Antibody variants against the arsenical resistance repressor ArsD

The target is ArsD, the trans-acting repressor of the Escherichia coli arsenical resistance operon: MKMLTVFDPAMCCSTGVCGSDVDQVLVNFSADVQWLKGRGVQIERYNLAHEPMSFVENEKAKAFLEASGAEGLPLLLLDGETVMAGRYPKRAELARWFGIPLEKVGLASTSCCGGKTSCC

The starting antibody Fv, with VH and VL each numbered sequentially, is: VH: EVQLVQSGAEVKKPGASVKVSCKASGYTFTSYAMHWVRQAPGQGLEWIGYIVPEDGETTYRRKFQGRVTMTADTSTSTVYMELSSLRSEDTAVYYCARDRPGRIYYNGFAYWGQGTLVTVSS VL: DVQVTQSPSSLSASVGDRVTITCRSSQSDKLLRRFLQISWYLHKPGKAPQLLIYETNKRASGVPDRFSGSGSGTDFTLTISSLQPEDFATYYCQQDGVVPFTFGQGTKVEIK

Computed backbone of the complex, before any changes:
């Protein structure tokens, strides 16, 4: 199984529900991470404020920070290779990276699932 | 308006524990970490740690690890800091403080409680 | 842990003076120094600290423009361009880029 490594910007939690503004992209990504873990995917997340040495000790993350600064985060590595920087992937992108078929959505257009991150 | 209102002054003997409360109002309680900072007499400010009320996650400065416990009660919008095995050097004014509006971590404590004096004496 | 050290520990000044306080970081890693941010606080006895500067050089809401912050890497400054009577207080810097978020020891600004 491929391994996803996520280098997050400084933040108090990975869920996006702390801080003055709820970051819906982080809420959605956190839900997608749980969805992947339920399927046995290996995911590691490192936070610049809590695990700064993980950034320095990873050659890809170190080079990225030297070139782009912290404002270029997040950085995502799939099996050690850069697959995304500067934004979080959508569920469809994650599914493609791990070869997971997505259930078709959109035929139920008369209602959106309340509270689900994959709805609409 | 954001307000942080702390419990009153405490006098404790060495070896006891103290639990200080901080009641928040004027904002969405679960959306911000709550930090604790203390100032001993004649000393500067010292950061103790924080709690994220949404999920109860805590981060403590290493010197307090094992002696400090922070909890949050979302039904009353109140955080608590308990410090155990008190010593005379724990005599201080204890403040709760909240990050400024904006990002998840920060980066400036814009709002502070009024402070709680904890005196540890035999 | 990253420590921050203020200089001077105290100073005497008159109303109208320009005051500069420095804050130096102990961060030894050249890459991690770039992500260090400094907040500055004003503290008077019997009152809670007041945030003046965040993210090294941004004034907090309601803070007069006589207060300014600058610096990068390991060396940071707070400047008060024209000291006012209400500015006699103790000032603290804080690094808040890396846990633990340590404070400097303080700089007492006293009336001359």
């Amino acid at each position: 199984m491929k391994m996803l490594t996520v280098f997050d910007p400084a933040m108090c939690c990975s869920t996006g529900v702390c801080g003055s503004d709820v970051d819906q992209v982080l809420v959605n990504f956190s839900a997608d991470v749980q969805w992947l873990k339920g399927r046995g995917v290996q995911i590691e997340r490192y936070n610049l404020a809590h695990e700064p040495m993980s950034f320095v000790e990873n050659e890809k993350a170190k080079a990225f920070l030297e070139a782009s600064g912290a404002e270029g985060l997040p950085l995502l590595l799939l099996d050690g290779e850069t697959v995304m920087a500067g934004r979080y992937p959508k569920r469809a992108e994650l599914a493609r990276w791990f070869g997971i078929p997505l259930e078709k959505v959109g035929l139920a257009s008369t209602s959106c699932c309340g509270g689900k991150t994959s709805c609409c | 308006e954001v307000q942080l209102v702390q419990s009153g002054a405490e006098v404790k003997k060495p070896g006891a524990s103290v639990k200080v409360s901080c009641k928040a109002s004027g904002y969405t309680f679960t959306s911000y970490a709550m930090h604790w900072v203390r100032q001993a007499p004649g000393q500067g400010l010292e950061w103790i740690g924080y709690i994220v009320p949404e999920d109860g996650e805590t981060t403590y400065r290493r010197k307090f690890q094992g002696r400090v416990t922070m909890t949050a009660d979302t039904s009353t919008s109140t955080v608590y800091m308990e410090l155990s095995s008190l010593r005379s050097e724990d005599t201080a004014v204890y403040y709760c403080a909240r990050d400024r509006p904006g990002r998840i971590y920060y980066n400036g404590f814009a709002y502070w409680g009024q402070g709680t004096l904890v005196t540890v004496s035999s | 842990d990253v420590q921050v050290t203020q200089s001077p520990s105290s100073l005497s000044a008159s109303v109208g003076d320009r005051v500069t306080i420095t804050c130096r970081s102990s961060q030894s890693d050249k890459l991690l120094r770039r992500f260090l941010q400094i907040s500055w606080y004003l503290h008077k006895p019997g009152k809670a600290p007041q945030l003046l500067i965040y993210e090294t050089n941004k004034r907090a809401s309601g803070v007069p423009d006589r207060f300014s912050g600058s610096g990068s890497g390991t060396d940071f400054t707070l400047t008060i361009s024209s000291l006012q009577p209400e500015d006699f207080a103790t000032y603290y810097c804080q690094q808040d880029g890396v846990v633990p978020f340590t404070f400097g020891q303080g700089t007492k600004v006293e009336i001359k």

Every structure and binding outcome here is a computed prediction rather than a measurement.

The first mutant combines VH R103Q and Y105D. VH Arg103 grazes target Gly19 and Ser20, while VH Tyr105 rests against target Ala10, Met11 and Cys12 and hydrogen-bonds to His50 and the Met11 backbone. Does the pair improve predicted binding over the start, our initial working design?

Result: No, it is on a par. Neither new residue can be placed reliably, so the contacts offer no explanation.

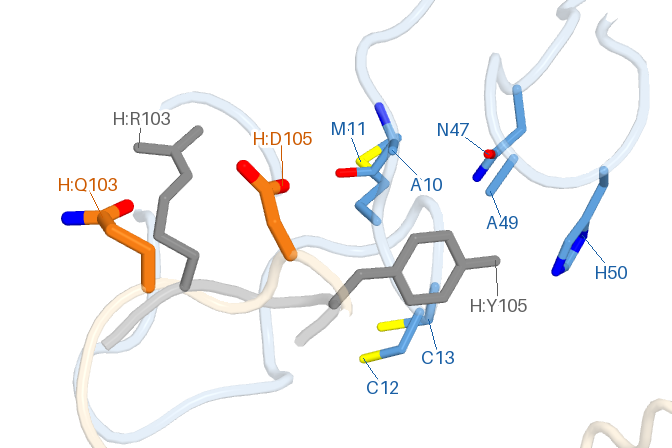
VH Y105D and R103Q, with old side chains gray, new ones orange, and target residues including Met11, Cys12 and His50 blue. Dashes in these pictures mark polar contacts in a single prediction; a bond that most other predictions lack is treated as absent in the text.

VH Y105L alone replaces the same tyrosine with a smaller hydrophobic side chain that cannot hydrogen-bond to target His50. Is it predicted to be an improvement?

Result: No, roughly equal. The leucine's position is uncertain, but both replacements suggest that the starting design depends little on this tyrosine, despite its contacts.

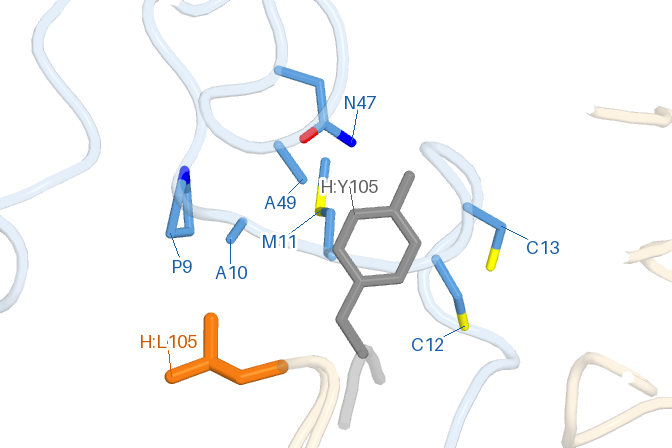
VH Y105L with target Ala10, Met11 and Cys12.

VH Y32D puts a carboxylate where a CDR-H1 ring lies against target Gly19 and Ser20. Is that favourable or unfavourable for predicted binding?

Result: Unfavourable. The aspartate has no well-defined placement. A flat ring can cover the exposed backbone around a glycine, and a short, charged side chain is probably a poor substitute.

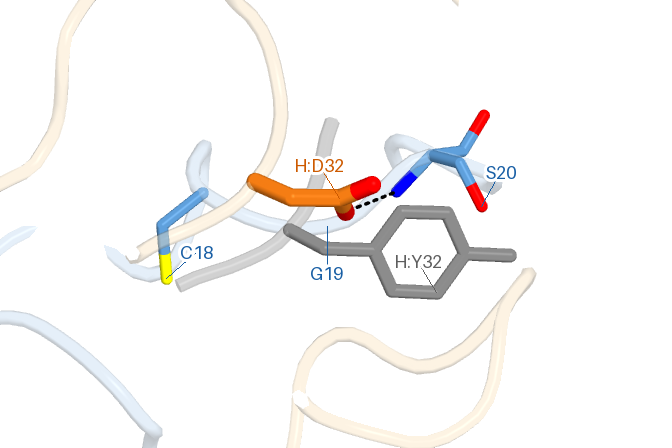
VH Y32D with target Cys18, Gly19 and Ser20.

VH E54G removes a side chain that leans on target Val17, and VH I104Y replaces one nestled against target Met11 and Cys18. Does this mutant improve on the working design?

Result: Yes, predicted binding improves, and both substitutions are kept. VH Gly54 only brushes target Val17, as VH Tyr104 does Pro9 and Ala10. Elsewhere, VH Tyr50 gains a hydrogen bond to the target's Cys12 backbone, and VH Asp55 to its Thr15. Glycine's flexibility may help CDR-H2 settle, though either substitution could be responsible.

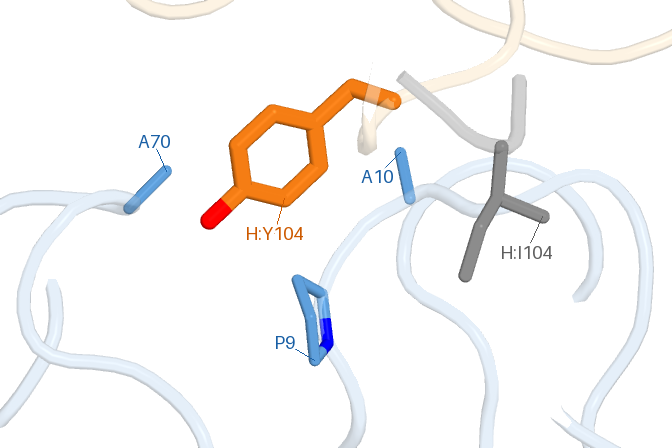
VH I104Y with target Pro9, Ala10 and Ala70, the old binder overlaid on the new pose.

Next come VH G102S and VL F35N. VH Gly102 skims target Gly19 and Ser20, and VL Phe35 sits against target Leu65, Gly69 and Ala70. Is the pair expected to be an improvement?

Result: No, a step backward. VH Ser102 lightly contacts target Ala10, and VL Asn35 hydrogen-bonds to the backbone of target Ala70. That bond may not repay the lost hydrophobic contact, or CDR-H3 may miss its flexible glycine.

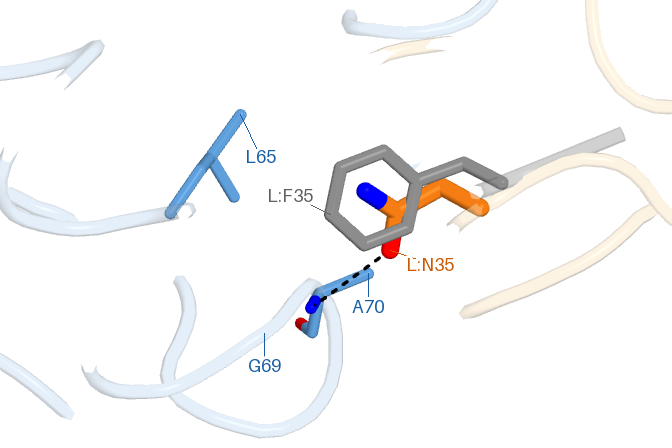
VL F35N with target Leu65, Gly69 and Ala70.

VH V52S puts a hydroxyl where valine meets target Cys13 and Cys18. Is the predicted effect favourable or unfavourable?

Result: Neither; it looks neutral. The serine makes no lasting contact, and the binder shifts, moving VH Ser31 and Tyr32 from target Gly19 toward Cys13. The new contacts may offset those lost.

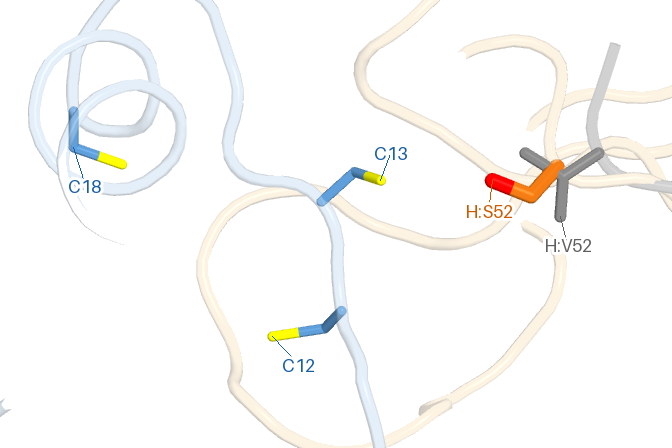
VH V52S with target Cys12, Cys13 and Cys18.

VL V99I enlarges a residue that touches target His50 and shares a backbone hydrogen bond with target Ala49. Does predicted binding improve?

Result: No, it probably declines. Isoleucine keeps those interactions, but VL Asp29 loses target Val56, VL Val98 loses Pro52 and VH Val52 loses Cys13. Although CDR-H3 gains contacts, the added bulk may disturb the wider fit.

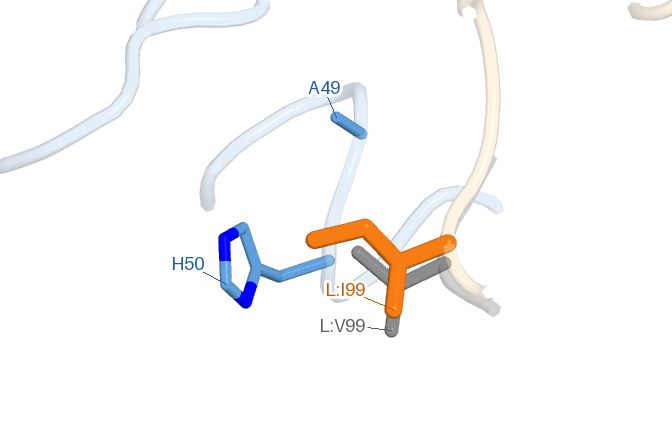
VL V99I with target Ala49 and His50.

VL F35L, N57S and G97T arrive together. VL Phe35 lies against target Leu65, Gly69 and Ala70, VL Asn57 has no consistent partner, and VL Gly97 grazes target Leu48 and Ala49. Is this mutant predicted to improve on the working design?

Result: Yes, an improvement, and all three carry forward. VL Leu35 meets target Leu48, VL Ser57 stays unengaged, and VL Thr97 brushes target Ala49. Together with the earlier asparagine, this suggests that VL position 35 suits a hydrophobic residue, although neither mutant isolates it.

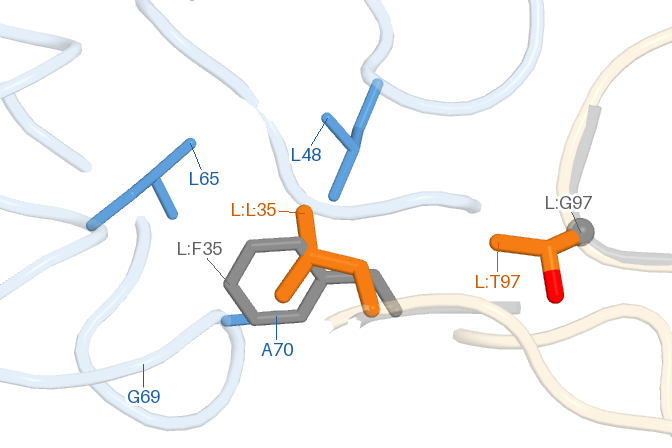
VL F35L and G97T with target Leu48, Leu65, Gly69 and Ala70.

VH Y50L and VL R34T both replace hydrogen-bonding residues. VH Tyr50 bonds to target His50 and the Cys12 backbone, and VL Arg34 to the backbone of target Glu66. Is the pair favourable or unfavourable?

Result: Neither; predicted binding holds level. VH Leu50 only skims target His50, and VL Thr34 disengages. New hydrogen bonds from VH Ser31 and Tyr32 to the target backbone at Val17, Gly19 and Ser20 may compensate.

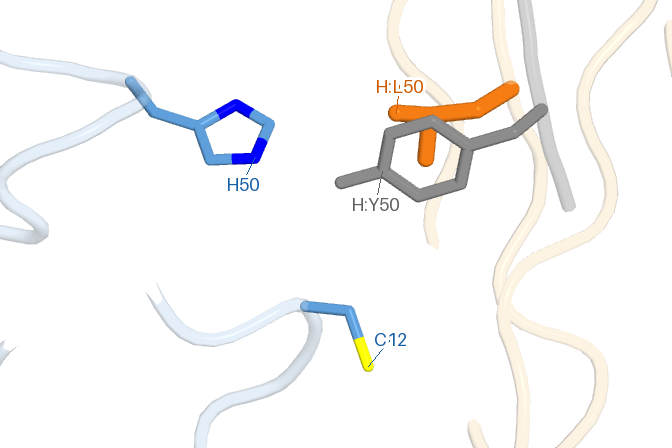
VH Y50L with target Cys12 and His50.

VH P101G swaps a rigid proline, in marginal contact with target Ser20, for flexible glycine. Does modelled binding improve?

Result: No, it is on a par. The glycine has no stable target contact. VH Tyr104 gains target Asp23 and Leu26, while VH Tyr105 loses its backbone bond to target Ala10, part of what looks like an even exchange.

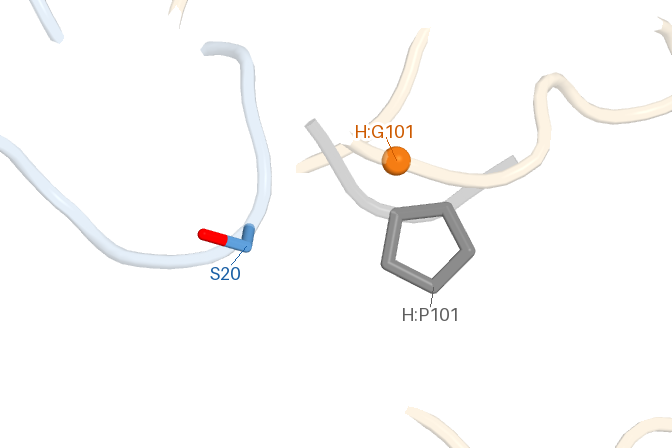
VH P101G with target Ser20.

VH R103Y and Y106K rearrange charge and aromatic bulk in CDR-H3. VH Arg103 lies against target Asp23 and Leu26. VH Tyr106 contacts target Met11, Cys12 and Ala49, hydrogen-bonding to the Met11 and Cys12 backbone. Is an improvement predicted?

Result: No, roughly equal. VH Lys106 finds no regular partner, but VH Tyr103 spreads across target Gly16, Gly19, Asp23 and Leu26 and bonds to the Gly16 backbone. The new ring may make up for the old one.

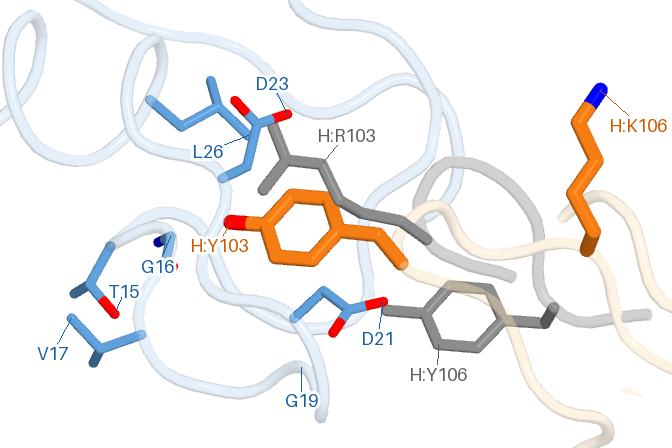
VH R103Y and Y106K with target Gly16, Gly19, Asp23 and Leu26.

VH D55N turns the carboxylate that hydrogen-bonds to target Thr15 into an amide. Is that favourable or unfavourable for predicted binding?

Result: Slightly favourable, and it joins the working design. Asparagine preserves the bond to target Thr15. A neutral group may cost less to shield from water, but the contacts themselves show no clear gain.

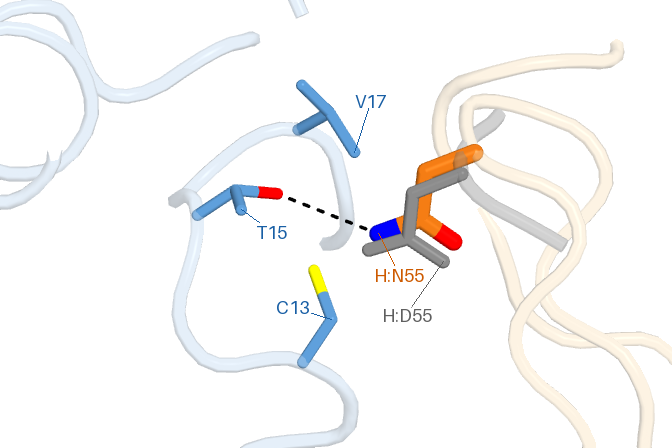
VH D55N with target Cys13, Thr15 and Val17.

Another mutant combines VH E57M and Y106V with VL D29I. VH Glu57 skims target Cys12 to Ser14, VH Tyr106 contacts target Ala10 to Cys12 and Ala49, and VL Asp29 rests on target Val56. Does predicted binding improve?

Result: No, it declines sharply. VH Met57 reaches target Thr15, VH Val106 retains only Met11, and VL Ile29 meets Met53 and Val56. The binder shifts, separating VL Leu31 from target Glu66 and VL Leu35 from Leu48. That displacement may be the cost, since losing VH Tyr106 is tolerated in the earlier lysine mutant.

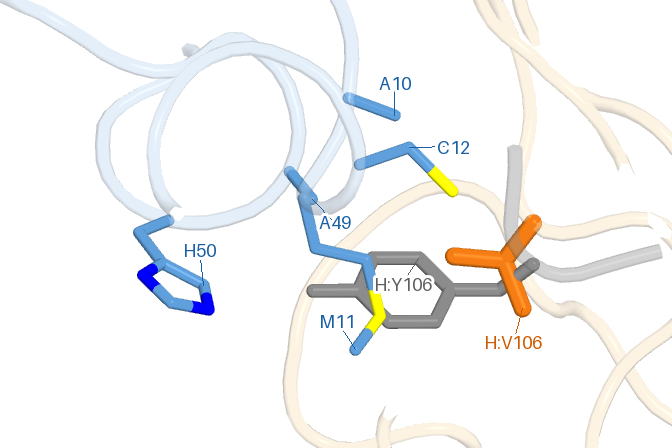
VH Y106V with target Ala10, Met11, Cys12 and Ala49.

VH Y50R replaces the tyrosine bonded to target His50 and the Cys12 backbone, while VL L32F enlarges a leucine lying on target Pro52 and Val56. Is the pair expected to be an improvement?

Result: No, a step backward. VH Arg50 keeps the hydrogen bonds and VL Phe32 adds target Leu48, but VL Asp29 and Leu31 lose target Val56 and Lys62, respectively. The ring may crowd CDR-L1, or the arginine's charge may be hard to accommodate.

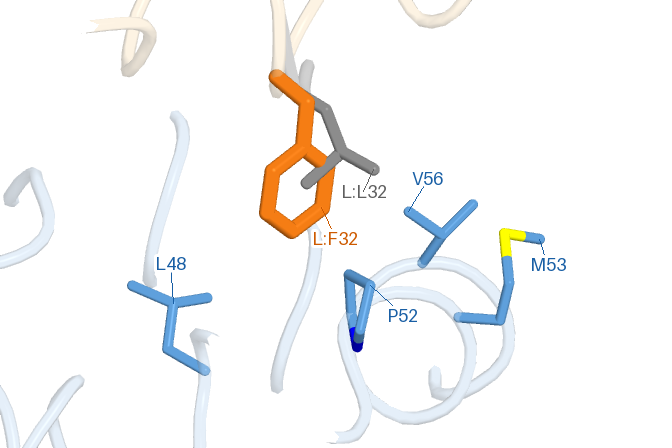
VL L32F with target Leu48, Pro52, Met53 and Val56.

VH V52N and Y106P come with VL Q37S. VH Val52 touches target Cys12 and Cys13, VH Tyr106 covers target Ala10 to Cys12 and Ala49, and VL Gln37 has no persistent contact. Is the combination favourable or unfavourable?

Result: Neither; the prediction is neutral. VH Asn52 grazes target Cys12, Cys13, Val17 and Cys18, and the other new residues do not engage. Hydrogen bonds gained from VH Glu57 to target Ser14 and VH Arg103 to target Cys12 may cover the loss.

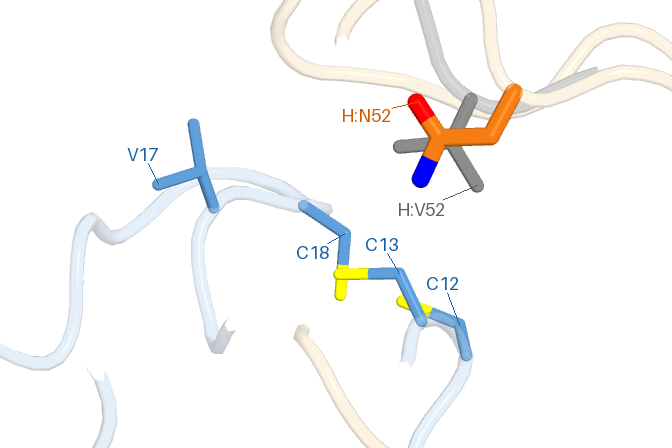
VH V52N with target Cys12, Cys13, Val17 and Cys18.

VH P101Y and VL V98F introduce aromatic rings where the proline brushes target Ser20 and the valine rests on target Pro52. Does predicted binding improve over the working design?

Result: Yes, it improves, and both are kept. VL Phe98 stays on target Pro52, while VH Tyr101 lightly contacts target Gly19 and Ser20. VH Arg103 gains hydrogen bonds to the target backbone at Cys12 and Asp21. Aromatic rings often pair well with proline, but an adjustment of CDR-H3 could equally explain the gain.

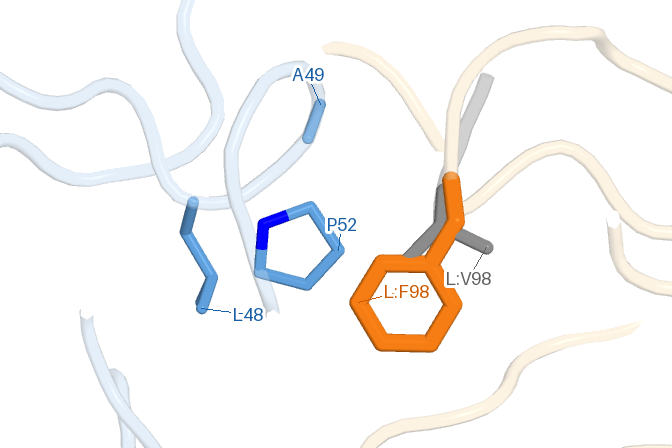
VL V98F with target Leu48, Ala49 and Pro52.

The best design overall carries VH E54G, D55N, P101Y and I104Y with VL F35L, N57S, G97T and V98F. It is predicted to bind far better than the start, with moderate confidence in the modelled interface.

Its sequence is: VH: EVQLVQSGAEVKKPGASVKVSCKASGYTFTSYAMHWVRQAPGQGLEWIGYIVPGNGETTYRRKFQGRVTMTADTSTSTVYMELSSLRSEDTAVYYCARDRYGRYYYNGFAYWGQGTLVTVSS VL: DVQVTQSPSSLSASVGDRVTITCRSSQSDKLLRRLLQISWYLHKPGKAPQLLIYETSKRASGVPDRFSGSGSGTDFTLTISSLQPEDFATYYCQQDTFVPFTFGQGTKVEIK

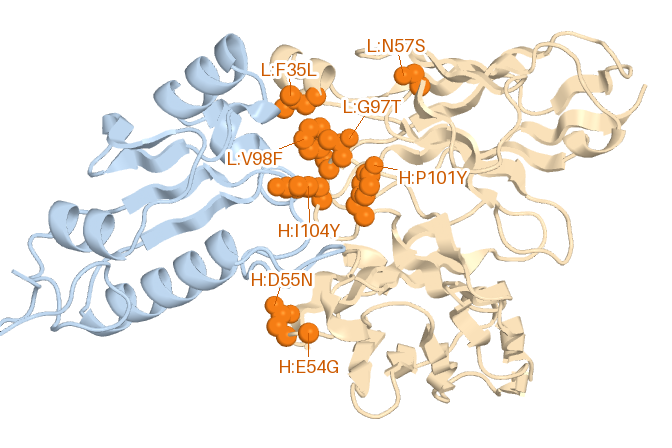
The final complex, with the target pale blue, the binder pale orange and side chains that differ from the start as orange spheres.

Against ArsD, the predictions favour a VH that follows the target's cysteine-rich loop with aromatic rings and hydrogen bonds. Single substitutions support tyrosine over aspartate at VH 32, facing target Gly19 and Ser20, and slightly prefer asparagine at VH 55, facing Thr15. VH Gly54 and Tyr104 help as a pair. VH Tyr50, Val52, Arg103, Tyr105 and Tyr106 also line the interface, though each is replaceable in at least one setting.

For VL, the predictions favour well-fitted hydrophobic side chains: Leu31 on target Leu65, Leu32 on target Pro52 and Val56, Leu35 on target Leu48, Phe98 on target Pro52 (tested only with VH Tyr101), and Val99 beside target Ala49 and His50. They argue against VH Y32D, probably VL V99I, and the combinations containing a polar VL 35 or a bulkier VL 32. Most strongly, they disfavour VH E57M and Y106V with VL D29I, a combination that makes new local contacts while loosening the hold of the VL leucines on the target.